User: What are the target and the starting binder?

Reply: The target is a bacterial mRNA interferase: MTAVYLRRDVVDVILDPRVGSEQKGTRPCLIVQNDVGNQYAPTTIVVPFTDLKNVKKMYPTLVKVDAGEGGLALDSAALCAQIVTIDKSRIKKKRGTVSETTMEEIEEALKISLDLH

The binder is a nanobody, numbered straight along its chain: QVQLVESGGGSVQAGGSLRLSCAASGTTFGVLLYGWFRQAPGKEREGVAALRTTSGKTYYADSVKGRFTVSLDNAKNTVYLQMNSLKPEDTALYYCAAMSFLTSKRLKSSNYQYWGQGTQVTVSA

This is the structural model for those sequences.
């Protein structure tokens, strides 16, 4: 039985390169797909994290997550405007799980991103 | 780009009440959280209460739960802190603050981008 990654899990994901010699990287991502989909679909839905030092300006679609939460090594921002569907084969390993309180903020940022209420 | 001006501070005896106001102006449409903070002489600034503008949800420090209420009047862009059952330990300079992003650490002062100048609250025994 293949490991099942769940909503709120922080996982390492191999992302496609965008141009030429830019190297693809493993980036921490947050699983935001519902767990029925996570159980049965070949894909899941994620938002990537970036190192907080790379963020020049904070926006309503960003969620700050402190180092240590979810296994993140650095103070990070979840980029909730960058909603990505991935094949589960791109997931390398689980780092941890974010708190329910952090997930509430992620959900608010996703609503802002998608103009949902 | 957000300006915050506090008012309503003063002196009161223990057990009394005060209502602080914070008038917000500028690009307030992007503000996601308003917070109240306080700093007593010789102490670190601490979070007191916060309010999420999109839902009205409120957050309180344990030390003020049940005594303080934060609220927002959207029409006036004014945030209030109703302080009841005041204690001498509540004596501090009170600040209004705002942030335009999300975090689970809603009472952490380093997350707030915009700050008022503060209003003094003094509670005598």
């Amino acid at each position: 039985m293949t490991a099942v990654y769940l909503r709120r899990d922080v996982v390492d994901v191999i992302l496609d390169p965008r141009v030429g010699s830019e190297q693809k990287g493993t980036r921490p991502c947050l699983i935001v797909q519902n767990d029925v989909g996570n159980q049965y679909a070949p894909t899941t839905i994620v938002v990537p994290f970036t190192d907080l030092k790379n963020v020049k300006k904070m926006y309503p679609t960003l969620v700050k997550v402190d180092a240590g939460e979810g296994g993140l090594a650095l103070d990070s921002a979840a980029l909730c405007a960058q909603i990505v569907t991935i094949d589960k084969s791109r997931i390398k390993k689980k780092r941890g799980t974010v708190s329910e309180t952090t997930m509430e903020e992620i959900e608010e940022a996703l609503k802002i991103s998608l103009d949902l209420h | 780009q957000v300006q915050l001006v506090e008012s309503g501070g003063g002196s009161v005896q223990a057990g009394g009440s005060l209502r602080l106001s914070c008038a917000a102006s500028g690009t307030t449409f992007g503000v996601l959280l308003y917070g109240w903070f306080r700093q007593a002489p010789g102490k670190e600034r601490e979070g007191v209460a916060a309010l999420r503008t999109t839902s009205g949800k409120t957050y309180y420090a344990d030390s003020v739960k049940g005594r303080f209420t934060v609220s927002l009047d959207n029409a006036k862009n004014t945030v209030y802190l109703q302080m009841n059952s005041l204690k001498p330990e509540d004596t501090a300079l009170y600040y209004c603050a705002a942030m335009s992003f999300l975090t689970s650490k809603r009472l952490k002062s380093s997350n707030y981008q915009y700050w008022g100048q503060g209003t003094q609250v003094t509670v005598s025994a």

All structures and binding effects here are predictions, not measurements.

User: Where does it sit?

Reply: Its CDR3 lies between a target loop and strand, running from M58 to D66, and a target helix bearing E104, E105, E108 and I112. CDR1 and CDR2 add flanking contacts. Each mutant is built on the incumbent, the best design so far, and compared with it.

User: The binder's N111, in CDR3, hydrogen-bonds to target K64. Would N111Y help or hurt?

Reply: It is predicted to hurt badly, leaving no reliable pose. Tyrosine's long ring probably cannot reproduce the compact amide's bond to the lysine.

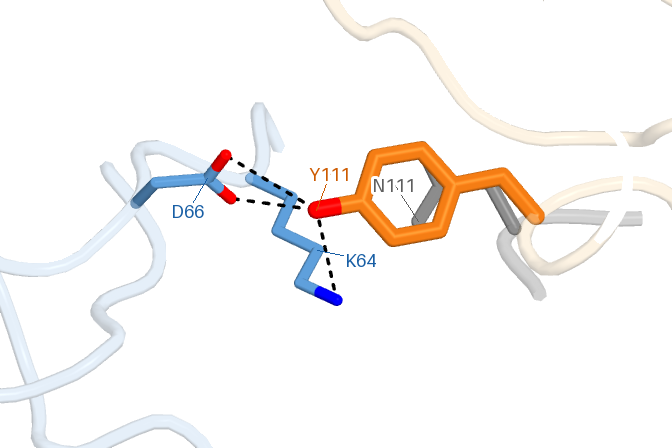
N111Y is shown by target K64 and D66, with the old side chain gray, the new one orange and target residues blue. Dashes in these pictures mark polar contacts in a single prediction; the text goes by what most predictions agree on, which may be fewer bonds.

User: In CDR1, binder L33 has no steady contact, while S104 in CDR3 rests on target T101 and hydrogen-bonds to T102. How would a mutant carrying L33Y and S104V fare?

Reply: Likely better, so it becomes the incumbent. Y33 hydrogen-bonds to target E105, and V104 lies against both threonines. Binder R52 gains a salt bridge to target E108, though three others, to E104 and D66, disappear. Tyrosine's reach and valine's nonpolar surface could both contribute.

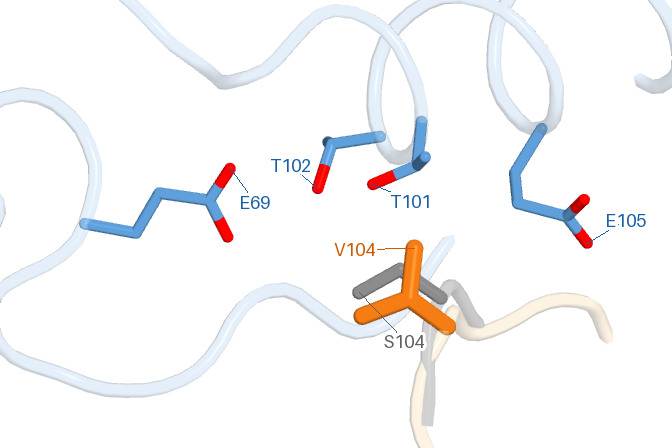
S104V is shown with target T101, T102 and E105.

User: Binder F101, in CDR3, leans on target M58 and K64. After F101M, is binding more or less avid?

Reply: Far less avid, the predictions suggest. Methionine keeps both partners and adds target L62, but binder L32 loses target I112. A flat, rigid ring may brace this region better than a flexible chain.

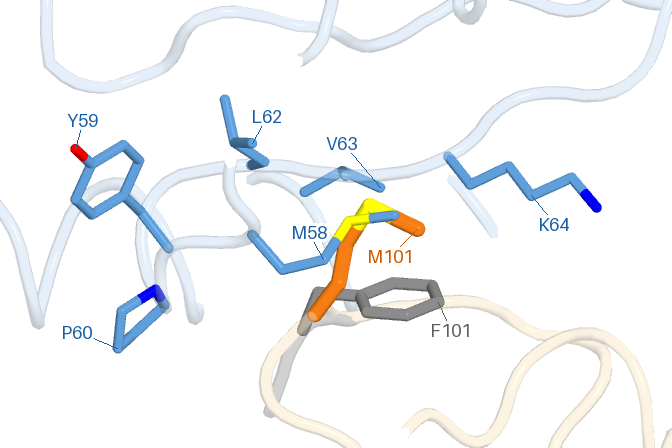
F101M is shown with target M58, L62 and K64.

User: Binder L32, in CDR1, touches target P60 and I112. In CDR3, S100 grazes the target's M58 loop, while L102 pairs backbones with target L62 and K64 and nestles against V63, E105, E108 and A109. Does combining L32W, S100P and L102M enhance affinity?

Reply: No, predicted affinity falls sharply, and no dependable pose emerges. Tryptophan may crowd the site and proline may distort CDR3, but the three effects cannot be separated.

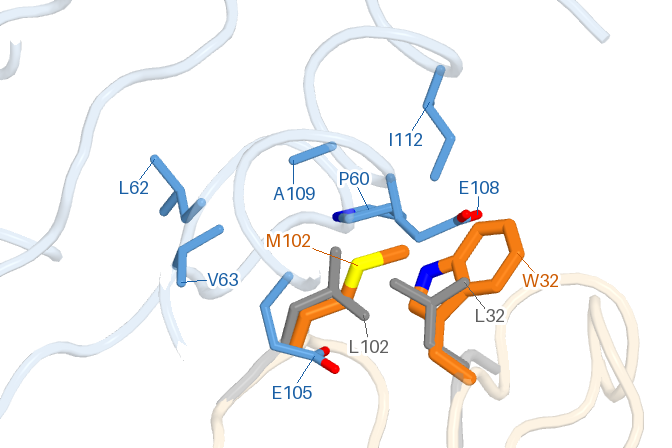
L102M and L32W are shown among target P60, V63 and I112.

User: Would S100T alone, at that lightly touching serine, help or hurt?

Reply: Neither, really, in the predictions, so the incumbent stays. Threonine hydrogen-bonds to the backbone of target M58, perhaps merely replacing a bond to water.

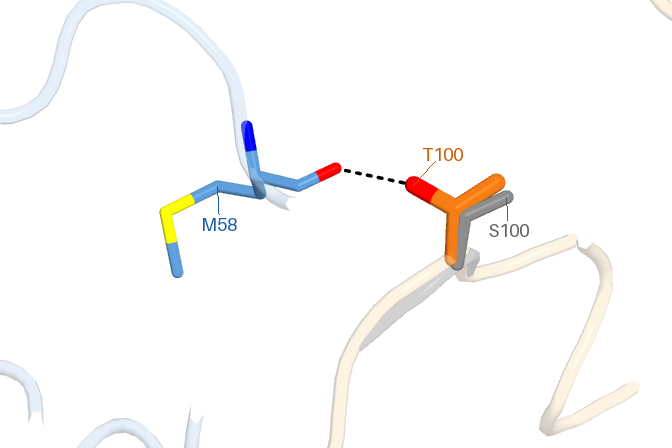
S100T is shown beside target M58.

User: Binder L102 sits between the target's strand and helix. How would L102F fare?

Reply: Likely worse than the incumbent. The ring keeps the backbone pairing and reaches target I112, but binder L32 loses I112 and binder R52 loses target E108. The extra bulk may displace its neighbors.

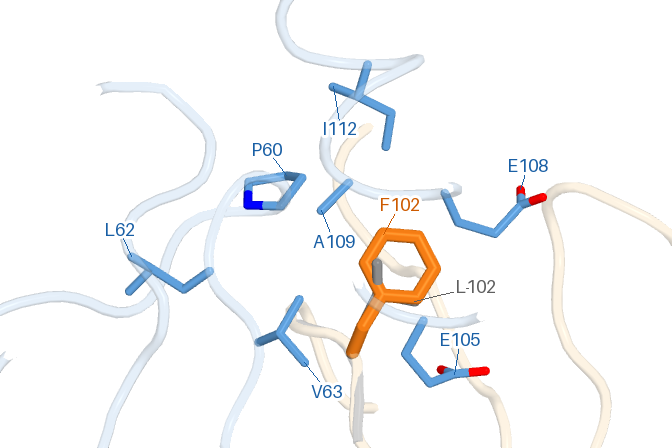
L102F is shown with target V63, A109 and I112.

User: Binder S100 and Q113, both in CDR3, skim target M58, and V104 covers target T101 and T102. Is binding more or less avid after S100T, V104S and Q113L?

Reply: Less avid, by prediction. Serine regains its bond to target T102, and the salt bridges to E104 return, but T100 only brushes the loop and L113 has no steady partner. Binder L32 and L102 each lose a helix contact. Looser packing may outweigh the polar gains, though no single swap can be blamed.

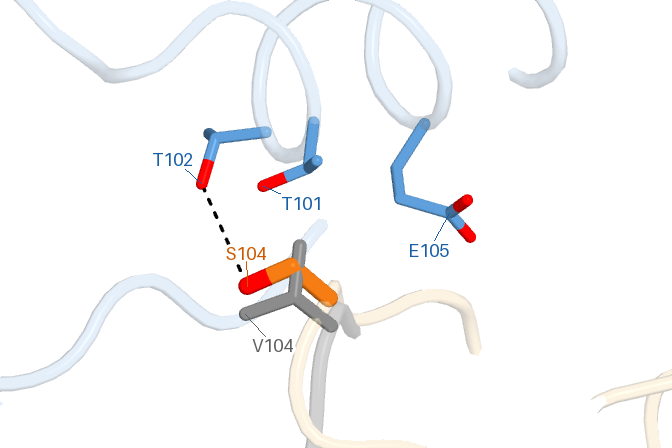
V104S is shown with target T101, T102 and E105.

User: Binder R52, in CDR2, forms salt bridges with target E105 and E108. Does R52Y enhance affinity?

Reply: No, the computed affinity is diminished. Tyrosine hydrogen-bonds to E108, but both bridges go, and binder T54 lets go of E108. This acidic patch seems to prefer a positive charge here.

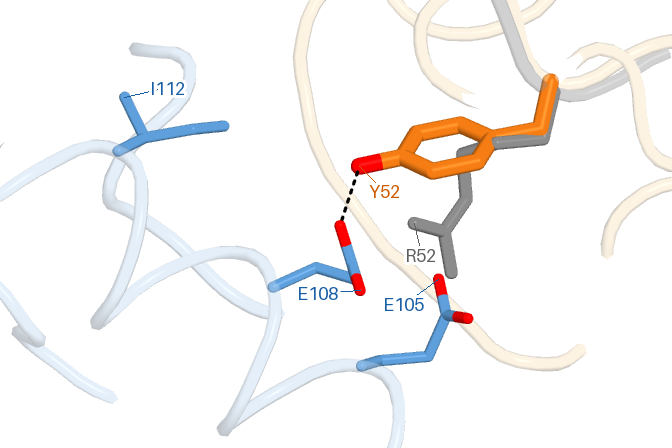
R52Y is shown facing target E105 and E108.

User: Binder S100 skirts the target's M58 loop, and T103 in CDR3 just brushes target K64 and E105. Would S100Y with T103W help or hurt?

Reply: The pair is predicted to hurt greatly, with no trustworthy pose. Light contact need not mean spare room, and either ring could disrupt CDR3.

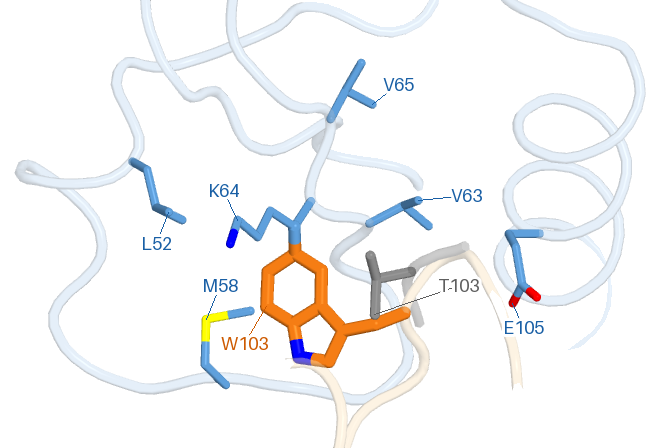
T103W is shown near target V63, K64 and E105.

User: How would S100T and L102F fare together, replacing the binder's serine by the target loop and its leucine between strand and helix?

Reply: Likely far worse. F102 reaches target P60 and I112, while T100 scarcely meets the loop. Again binder L32 loses I112 and R52 loses its E108 bridge. Crowding is plausible, but the contacts don't explain the steeper drop than with L102F alone.

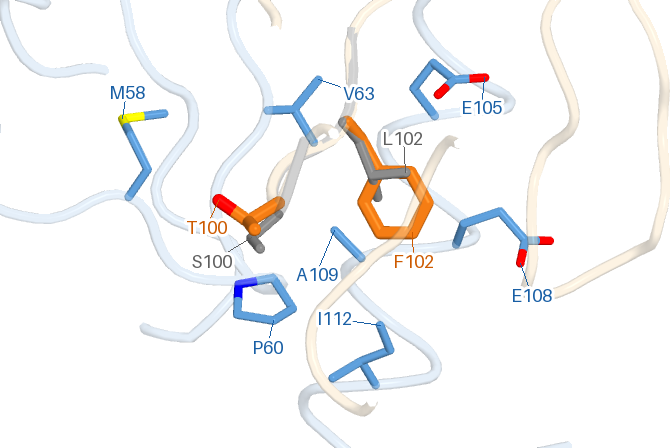
L102F and S100T are shown with target M58, P60 and I112.

User: Binder K105, in CDR3, forms a salt bridge with target D66. Is binding more or less avid after K105R plus L102F at the strand-side leucine?

Reply: Less avid, as modelled. Arginine keeps the D66 bridge and F102 reaches target I112, but binder R52 again loses its E108 bridge. The result resembles L102F alone, suggesting arginine offers no rescue.

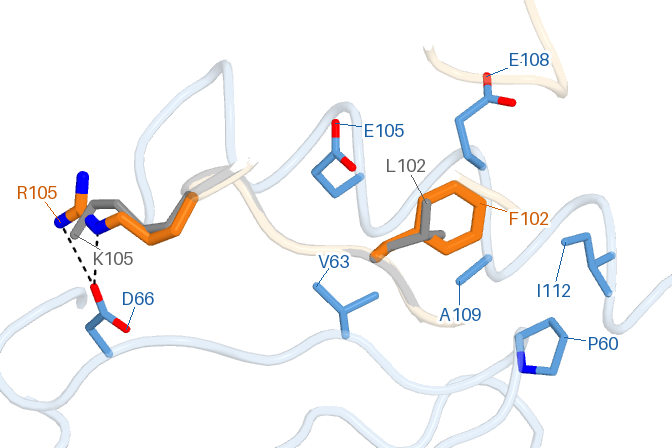
L102F and K105R are shown with target V63, D66 and I112.

User: Binder L32 lies against target P60 and I112. Does L32Y enhance affinity?

Reply: No, it is predicted to be greatly diminished, and the complex has no convincing pose. Tyrosine is probably too large for that space.

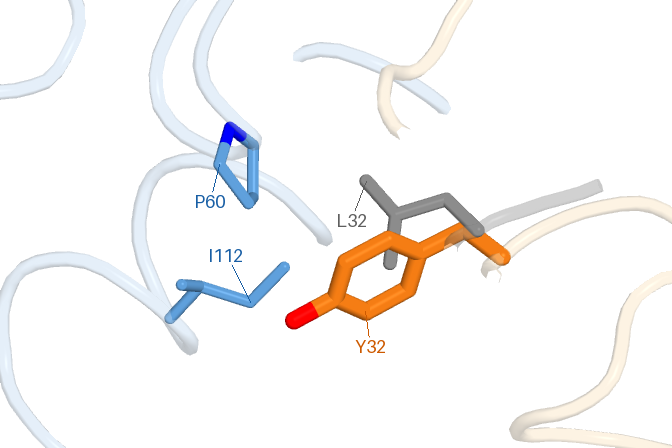
L32Y is shown by target P60 and I112.

User: Binder T103 has only glancing contact with target K64 and E105. Would T103I help or hurt?

Reply: Hurt, severely, according to the predictions, which find no reliable pose. Threonine's small size or its hydroxyl may support the loop's shape between these charged residues.

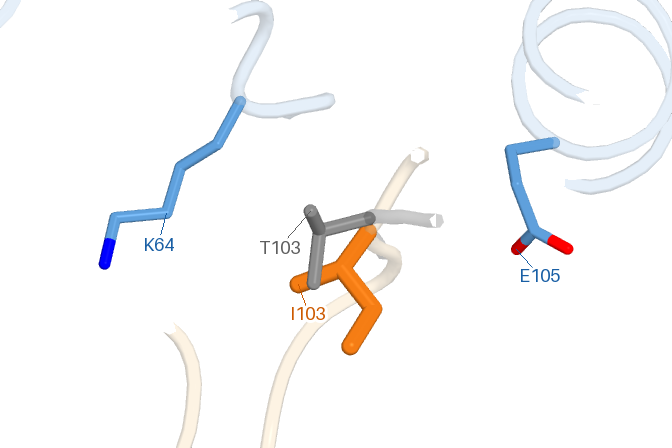
T103I is shown near target K64 and E105.

User: Binder L32 meets target P60 and I112, F101 meets M58 and K64, and R106 in CDR3 pairs with E105. How would L32F, F101W and R106Y fare together?

Reply: Likely far worse, with no credible pose. Two packed side chains grow and a positive charge vanishes, and any of these changes could be responsible.

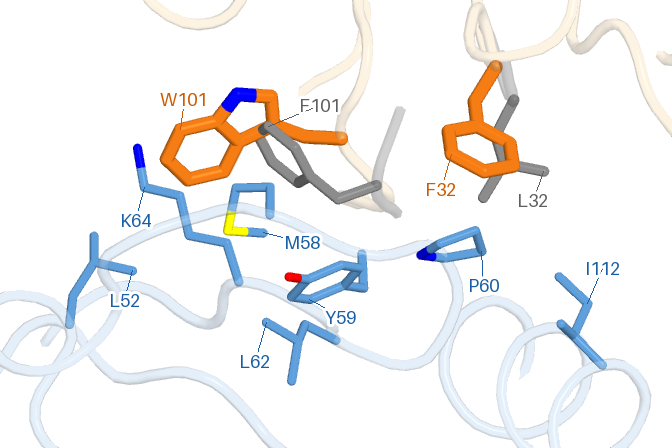
F101W and L32F are shown with target M58, P60, K64 and I112.

User: Binder Y33 hydrogen-bonds to target E105, next to L32 on P60 and I112. After L32H and Y33F, is binding more or less avid?

Reply: Less avid, the modelling suggests. Histidine bonds to the P60 backbone but misses I112, and F33, lacking a hydroxyl, hardly touches E105. Binder R52 also loses target E108. A weaker hold on the helix may explain it, with either swap contributing.

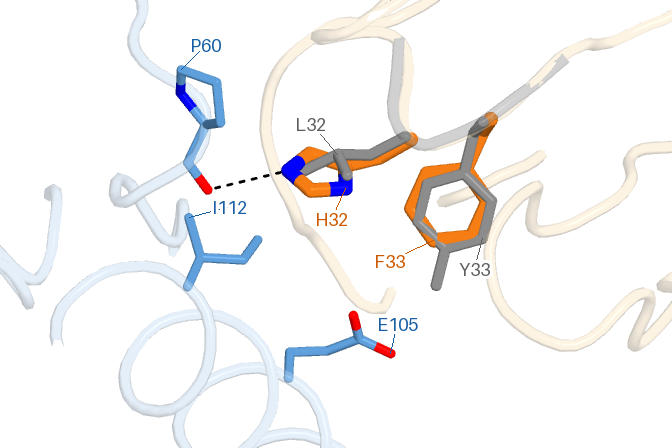
L32H and Y33F are shown with target P60, E105 and I112.

User: Binder L32 contacts target P60 and I112, S100 grazes the M58 loop, and L102 lies along the strand. Does combining L32V, S100T and L102F enhance affinity?

Reply: Yes, predicted affinity is enhanced, making this the incumbent. V32 keeps only P60, while F102 spans target P60, V63, E105, E108, A109 and I112. T100 bonds to the M58 backbone, and binder T103 gains a backbone bond to target E105. Only L32V separates this from the much poorer S100T and L102F mutant, so the shorter valine probably makes room for the ring. Its value alone is untested.

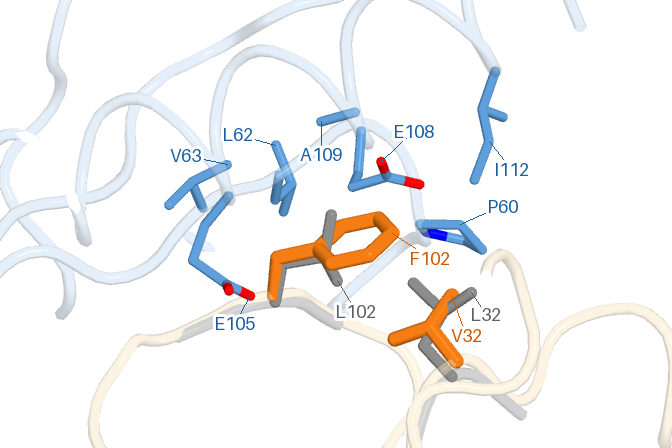
L102F and L32V are shown among target P60, V63 and I112.

User: Binder Y33 bonds to target E105, and F102 now stretches from P60 to I112. Would reverting with Y33L and F102L help or hurt?

Reply: It is expected to hurt. L33 has no steady contact, L102 gives up P60, E105 and I112, and binder T103 loses its E105 bond. Leucine beside V32 may leave the site underfilled, though the lost tyrosine could matter as much.

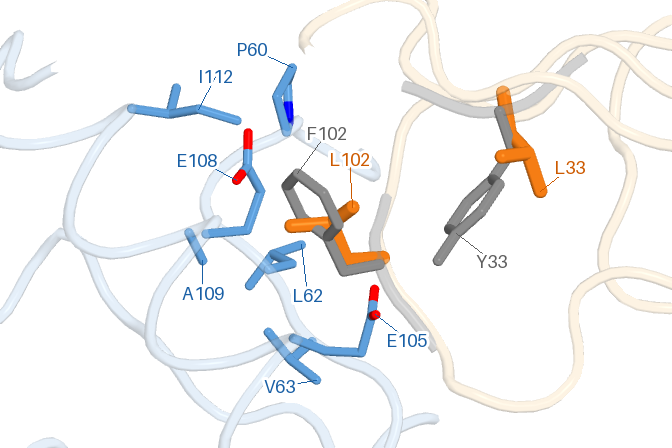
F102L and Y33L are shown with target P60, E105 and I112.

User: Binder S55, in CDR2, has no steady target contact. How would S55D fare?

Reply: Likely better, and it becomes the incumbent. Aspartate lands near target E108, which should repel it. A like-charge approach between binder K108 and target K64 disappears, but the contacts don't clearly explain the gain.

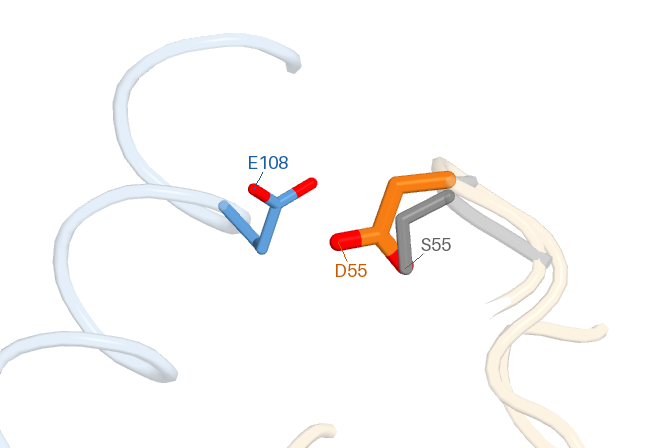
S55D is shown near target E108.

User: Which design is best overall?

Reply: That one, carrying L32V, L33Y, S55D, S100T, L102F and S104V: QVQLVESGGGSVQAGGSLRLSCAASGTTFGVVYYGWFRQAPGKEREGVAALRTTDGKTYYADSVKGRFTVSLDNAKNTVYLQMNSLKPEDTALYYCAAMTFFTVKRLKSSNYQYWGQGTQVTVSA

It is predicted to bind far better than the start, with a confidently modelled interface.

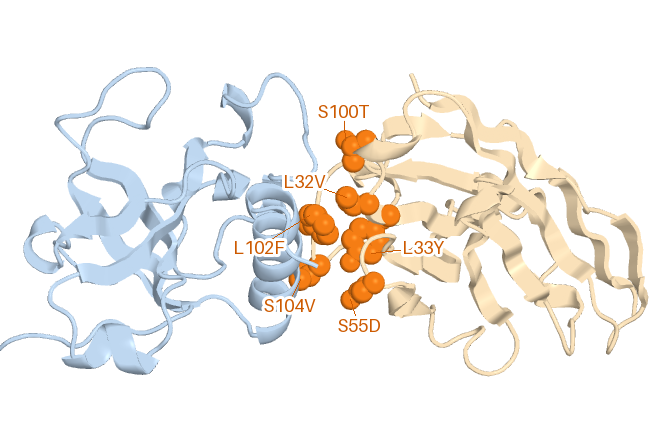
The whole final complex shows the target pale blue, the binder pale orange and the side chains that differ from the start as orange spheres.

User: What does this target want from a binder?

Reply: The predictions favor a CDR3 that pairs backbones with target L62 and K64, with phenylalanine at binder position 102 filling the space toward the helix, provided a small valine sits at 32. They also favor binder F101 against target M58 and K64, and N111 bonding to K64.

The target's acidic residues suit positive charges and hydrogen-bond donors: binder R52, R106 and Y33 at E105, T54 at E108, K57 at E104 and K105 at D66. Binder V104 on the target's threonines accompanies a gain without being isolated, and D55 helps in the predictions for unclear reasons.

The predictions argue against rings at binder position 32, bulkier residues at 103, methionine at 101, and tyrosine at 52 or 111. They favor fitting neighboring side chains together over simply adding contacts.